A glutamate on a helix of Helicobacter acylphosphatase lay at the centre of the site, facing the CDR2 loop of a 118-residue nanobody. All structures and binding changes described here were predicted by a computational model, and none was measured.

Target sequence: MIKTLKIKVTGKVQGVGYRKFSKAKADALKITGWSKNLSDGSVEIYAQGDGVHLENFLSLLKTGPIKAQVEDVKFETIADQNFSHFEILE

Starting nanobody: QVQLQESGGGLVQAGGSLRLSCTTSGFTRSISFMSWFRQAPGEEREFVGRIGDFFGTTRYADSVKGRFTISRDNAKNTFYLQMNSLKTEDTAVYYCAAYDIVSRRYYWGQGTQVTVSS

The two are predicted to dock like this:
């Protein structure tokens, strides 16, 4: 079943390769959407994909890249959107 | 260290019910699914069902759909397999397993025997 999630990642998660990490894992799991640094220091991610792949994606996001210190990963299910690929937004 | 311990197995008559428990400890952040498998003598280990860590979405093998239910109690670090309408072909050693998406490996419990008599 396809789901779309709005995700907020907090901690030491900017300037540590987090968005690049998220794109690599999303591509491997056939997840579309985007990741973006927010002004409050968090990373925002929209992720659309199969529910099983999203379970794995969320677990990977809790780990993060080696330089990150992930404190929390919060998400909510939102209405499906039209994404063709996963991209890093500046 | 990831540890899993099954309990609740035993002898039960066909048509009866049994609830298995799996207590867990040492889980990493990368555990994404908890699963139940079973293995009858001389057969390969068979998927029974799984539950997702974030959505609680369950999936079952066709042979057990409608009869078996997976649930969890996070306060007790425990997963359950409720088995109803048991059949003799359900006789097996039942294993709980945790899937780690980073290592892409299962961690296994030691198993608990379920024997269904006619």
């Amino acid at each position: 079943m396809i789901k779309t999630l709005k995700i907020k990642v907090t901690g030491k998660v900017q300037g540590v390769g987090y968005r690049k990490f998220s794109k690599a894992k999303a591509d491997a799991l056939k997840i579309t959407g985007w990741s973006k640094n927010l002004s409050d220091g968090s990373v925002e991610i929209y992720a659309q994909g199969d529910g099983v792949h999203l379970e794995n994606f969320l677990s990977l996001l809790k780990t993060g890249p080696i330089k990150a210190q992930v404190e929390d990963v919060k998400f909510e299910t939102i209405a499906d959107q039209n994404f063709s690929h996963f991209e890093i937004l500046e | 260290q990831v540890q899993l311990q099954e309990s609740g197995g035993g002898l039960v008559q066909a048509g009866g019910s049994l609830r298995l428990s799996c207590t867990t400890s040492g889980f990493t952040r990368s555990i994404s699914f908890m699963s139940w498998f079973r293995q009858a003598p001389g057969e390969e280990r068979e998927f029974v069902g799984r539950i997702g860590d974030f959505f609680g979405t369950t999936r079952y093998a066709d042979s057990v759909k409608g009869r078996f239910t997976i649930s969890r109690d996070n306060a007790k670090n425990t997963f359950y397999l409720q088995m109803n309408s048991l059949k003799t072909e359900d006789t097996a050693v039942y294993y709980c397993a945790a899937y780690d998406i980073v290592s892409r490996r299962y961690y296994w419990g030691q198993g608990t025997q379920v024997t269904v008599s006619s």

Numbering ran sequentially along each chain, without an antibody scheme. At the start, target Glu55 hydrogen-bonded to the backbone of binder Asp53, Phe54 and Phe55, whose rings covered a patch around target Leu58 and Phe75. In CDR1, binder Arg29 bonded to the backbone of target Lys62 and Val70, while Ile31, Ser32 and Phe33 lined the helix. From CDR3, binder Ile101 rested against target Asn56 and Leu60. Each mutant was built on and compared with the baseline, the best design up to that point.

With D53I, predicted affinity for the target rose sharply. Binder Ile53 kept the aspartate's backbone hydrogen bond to target Glu55, and binder Gly56 and Thr57 now bonded to that glutamate too. Removing a negative charge from beside another probably let CDR2 close around the carboxylate. This mutant became the baseline.

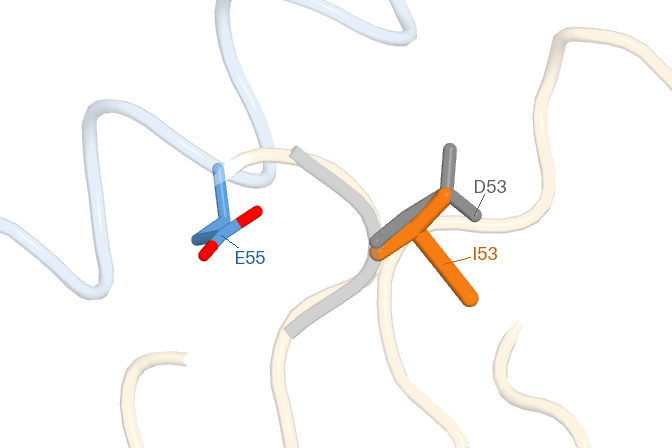
D53I beside target Glu55, with the old side chain in gray, the new one in orange and the target in blue. Here and below, any dashes link polar atoms that lie close in one sampled model; the text goes by what most predictions agree on, which may be fewer bonds.

The binder with S32Y+T57H was a far weaker predicted hit than the baseline and was dropped. Binder Ser32 had hydrogen-bonded to target Asn56, and binder Thr57 to target Glu55, but the mutant could not be placed reliably. Rings may not have fitted where small hydroxyl side chains had sat, though neither edit could be blamed alone.

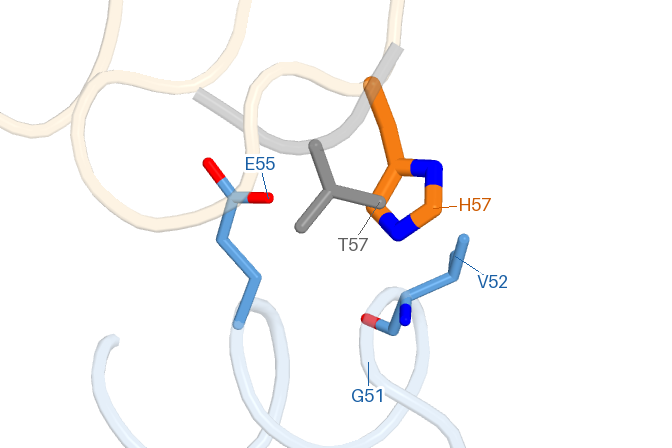
T57H with target Gly51, Val52 and Glu55.

When G52V was modeled, the complex was severely destabilized. Binder Gly52, in CDR2, had only grazed target Glu55, and the valine version gave no trustworthy structure. The loop probably needed either the space or the backbone freedom that glycine provides, and Gly52 stayed.

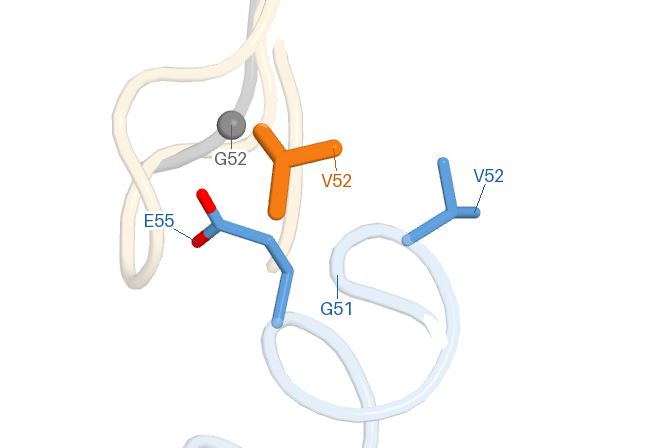
G52V laid onto the baseline pose, with target Gly51, Val52 and Glu55.

By the model's reckoning, the S30D mutant was a weaker binder than the baseline. In CDR1, binder Ser30 had brushed target Ser59 and Thr63. Aspartate gained a hydrogen bond to Thr63, but binder Gly56 and Thr57 lost theirs to target Glu55. The new bond apparently did not repay that loss, and the edit was discarded.

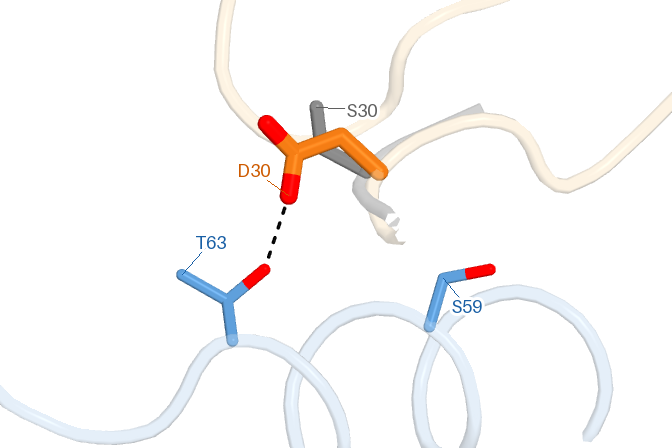
S30D near target Ser59 and Thr63.

With G52R+I53K, expected affinity fell steeply, and the baseline stood. Both CDR2 positions had bordered target Glu55, yet positive charges there yielded no dependable complex. Given the G52V result, losing the glycine could have been enough, so the lysine's own effect remained unknown.

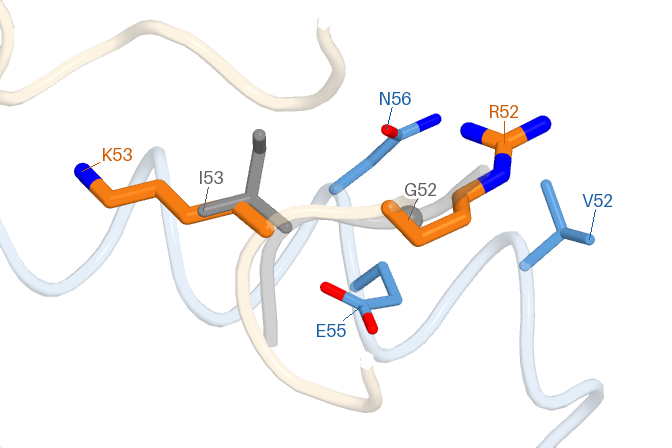
G52R+I53K with target Val52, Glu55 and Asn56.

The binder with S30G came out as a stronger predicted hit and became the baseline. Like the serine, binder Gly30 hardly met target Ser59 and Thr63, so the contacts did not explain the gain. Glycine may have allowed CDR1 a more relaxed backbone shape.

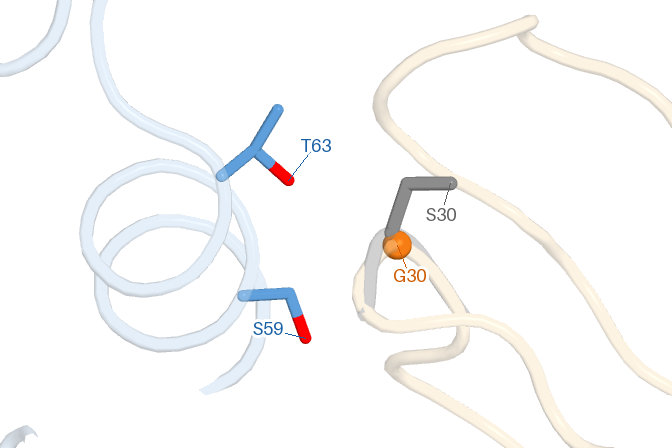
S30G near target Ser59 and Thr63.

When G52F+R59K was modeled, the complex was much less stable, and neither edit was kept. Binder Phe52 pressed against target Val52 and Glu55, while binder Phe33 lost contact with both and binder Ile53 lost its bond to the glutamate. Neither arginine nor lysine at binder position 59 held the target steadily. Crowding by the new ring was therefore the likelier cause, although it was not tested alone.

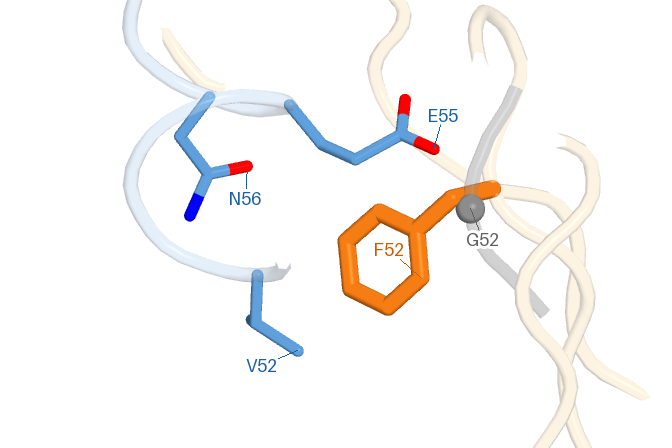
G52F with target Val52, Glu55 and Asn56.

The model judged I101N a weaker binder than the baseline. In CDR3, binder Asn101 still lay against target Asn56 and Leu60 and added hydrogen bonds to target Asn56 and Ser59. However, binder Ile31 lost its backbone bond to that serine, and bonds from binder Gly56 and the Thr57 side chain to target Glu55 disappeared. The amide may have competed with CDR1 for the same partner, and isoleucine was retained.

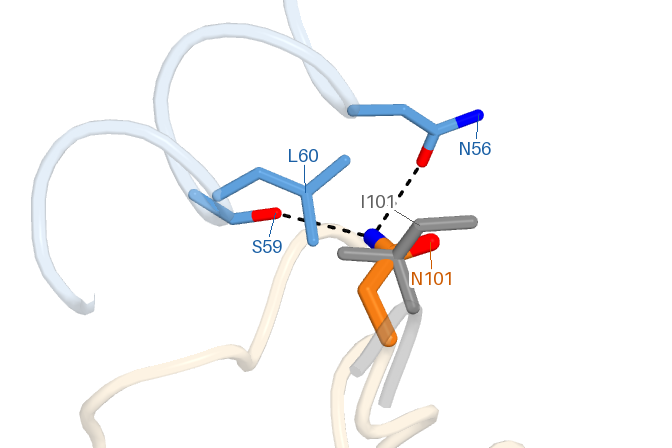
I101N with target Asn56, Ser59 and Leu60.

With F33Y, predicted affinity decreased, and the edit was set aside. Binder Phe33 had leaned on target Val52 and Glu55. Tyrosine exchanged packing against that valine for a hydrogen bond to its backbone, and binder Thr57 lost its side-chain bond to the glutamate. The extra hydroxyl seemed to cost more than it returned.

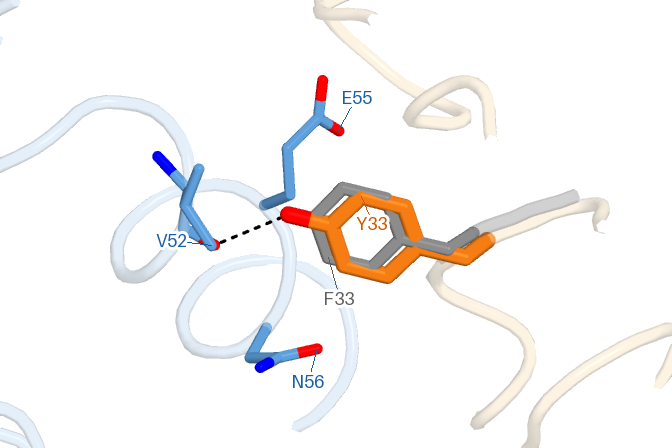
F33Y with target Val52, Glu55 and Asn56.

The binder with F33P was a far weaker computed hit, so Phe33 stayed. Proline made no lasting contact where the ring had met target Val52 and Glu55. Binder Ser32 also let go of target Asn56, and binder Thr57 lost its side-chain bond to the glutamate. Besides removing the aromatic surface, proline probably distorted CDR1.

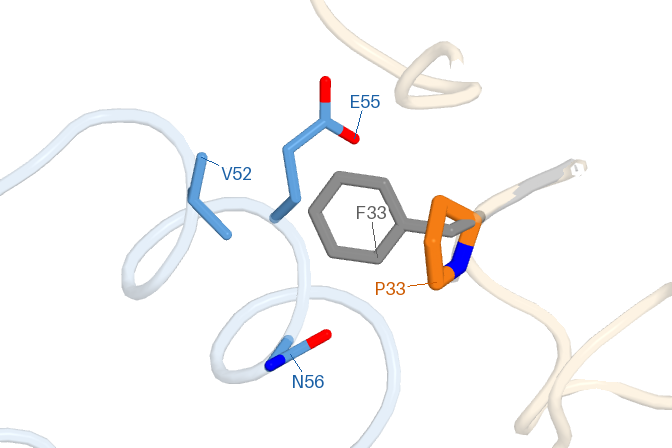
F33P with target Val52, Glu55 and Asn56.

When F54I was modeled, the complex was greatly destabilized, and the baseline held. Binder Phe54 had spanned target Glu55, Leu58, Ser59, Lys62 and Phe75. Isoleucine kept the backbone bond but packed against only Leu58 and Phe75. Binder Gly56 and Thr57 lost bonds to target Glu55, and binder Val102 left target Thr63. A short, branched side chain appeared to be a poor substitute for a flat ring here.

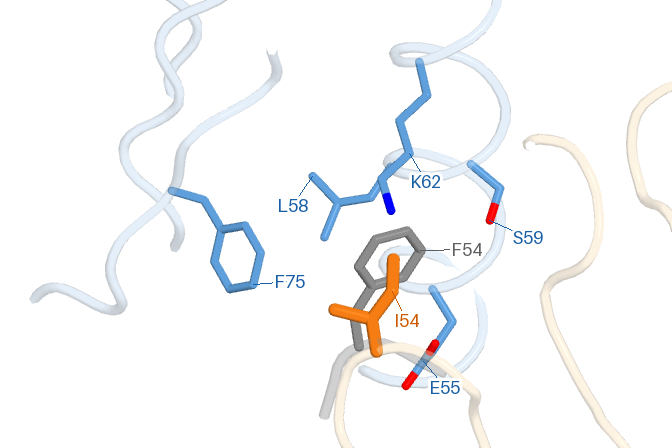
F54I with target Glu55, Leu58, Ser59, Lys62 and Phe75.

By the model's estimate, R29E+I101Y bound more weakly than the baseline. Binder Glu29 formed a salt bridge with target Lys62 but lacked arginine's hydrogen bonds to the backbone of target Lys62 and Val70. Binder Tyr101 kept isoleucine's partners, and binder Val102 gained contact with target Leu60. The lost backbone bonds were a plausible cause, but the edits were not separated, and both were dropped.

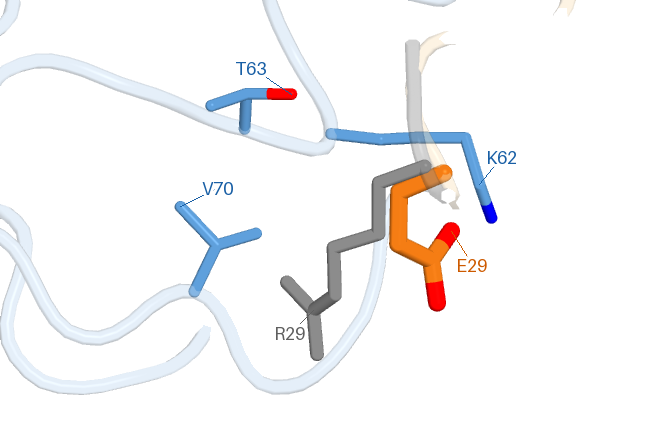
R29E with target Lys62, Thr63 and Val70.

With S32T, computed affinity dropped a long way, and serine was kept. Binder Thr32 preserved the hydrogen bond to target Asn56 and also pressed on target Glu55, which lost its bonds to binder Gly56 and the Thr57 side chain. The added methyl group may have nudged the glutamate out of position.

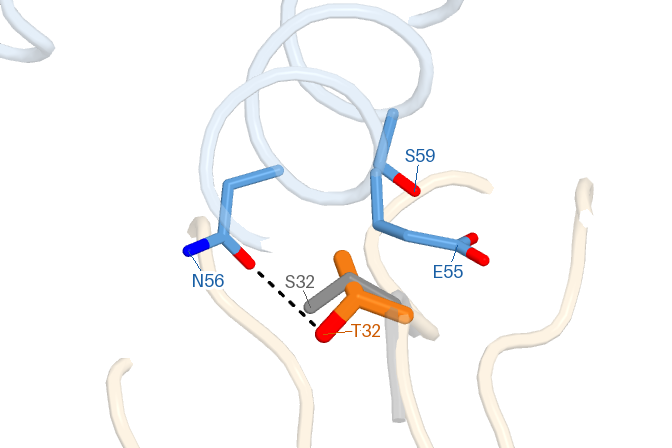
S32T with target Glu55, Asn56 and Ser59.

The binder with F54Y+F55L was a stronger predicted hit and became the baseline. Both residues kept their backbone bonds to target Glu55. Binder Tyr54 covered target Leu58, Ser59 and Phe75 but no longer packed against Glu55 or Lys62. Binder Leu55 gave up target Lys3 while staying among target Leu5, Leu54, Glu55, Leu58 and Phe75, and binder Arg29 gained contact with target Thr63. The pair may have fitted this largely hydrophobic patch more comfortably, but neither edit could be credited alone.

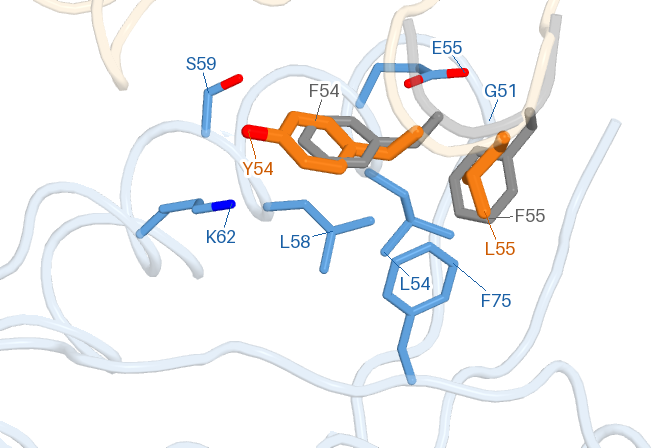
F54Y+F55L with target residues including Leu54, Glu55, Leu58, Ser59 and Phe75.

When Y99F was modeled, the stability of the complex was about the same, and the baseline was unchanged. Either ring at this CDR3 position only skimmed target Asn56, suggesting that the hydroxyl contributed little.

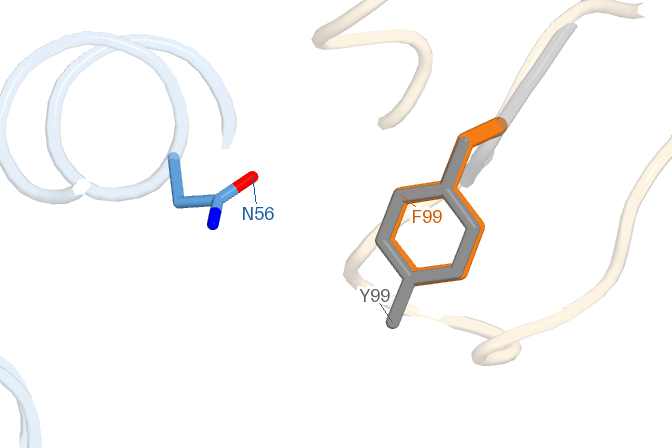
Y99F near target Asn56.

The model rated G30N+G52D a far weaker binder, and it was discarded. Binder Gly30 had lightly touched target Ser59 and Thr63, and binder Gly52 target Glu55, but no credible arrangement emerged for the mutant. This fitted the apparent need for glycine at binder position 52, perhaps compounded by charge repulsion, although G30N could also have contributed.

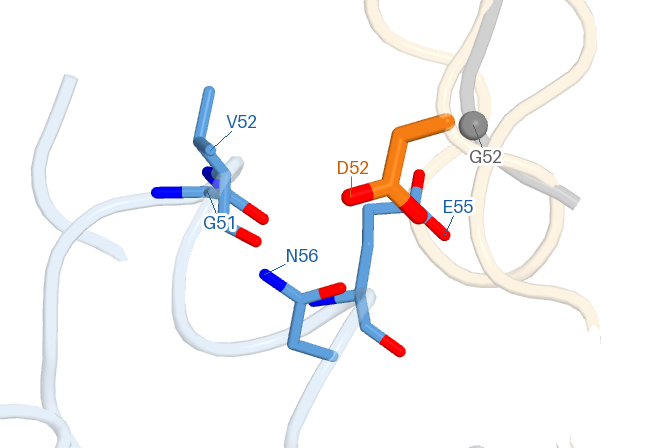
G52D laid onto the baseline pose, with target Gly51, Val52, Glu55 and Asn56.

With F33Y, this time on the baseline carrying F54Y+F55L, predicted affinity again decreased. Binder Tyr33 bonded to the backbone of target Val52 and kept the ring's packing against target Val52 and Glu55, so the contacts did not account for the drop. The cost of burying a hydroxyl could have explained both F33Y results, and phenylalanine remained.

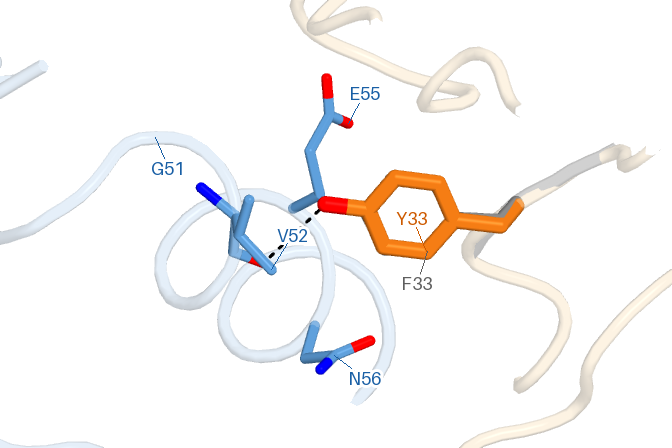
F33Y with target Gly51, Val52, Glu55 and Asn56.

The best design of the series was D53I+S30G+F54Y+F55L. It ranked far above the start in predicted binding, and its interface was modeled with confidence.

Final nanobody: QVQLQESGGGLVQAGGSLRLSCTTSGFTRGISFMSWFRQAPGEEREFVGRIGIYLGTTRYADSVKGRFTISRDNAKNTFYLQMNSLKTEDTAVYYCAAYDIVSRRYYWGQGTQVTVSS

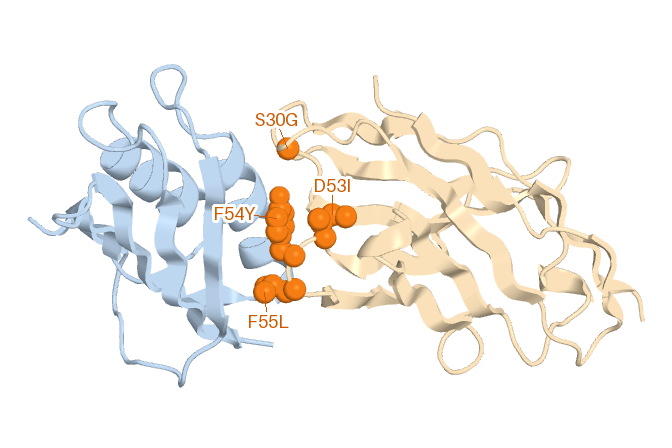
The whole final complex, with the target in pale blue, the binder in pale orange and side chains that differ from the start as orange spheres.

The predictions favored a binder that wrapped target Glu55 in hydrogen bonds from the backbone of CDR2 residues 53 to 57 and the Thr57 hydroxyl. That loop did best with glycine at 52 and uncharged isoleucine in place of aspartate at 53. The patch around target Leu58 and Phe75 was best served by an aromatic ring at binder position 54 and a hydrophobic neighbor at 55, with tyrosine and leucine the best pair tried. Elsewhere on the binder, the model preferred flexible Gly30, small Ser32 at target Asn56, nonpolar Phe33 and Ile101 against the helix and, less certainly, Arg29 donating bonds to the target backbone.

The predictions argued against any of the side chains tried at binder position 52, extra bulk at 32, a hydroxyl or proline at 33, and loss of the ring at 54. They also disfavored new peripheral hydrogen bonds that came at the expense of those around target Glu55.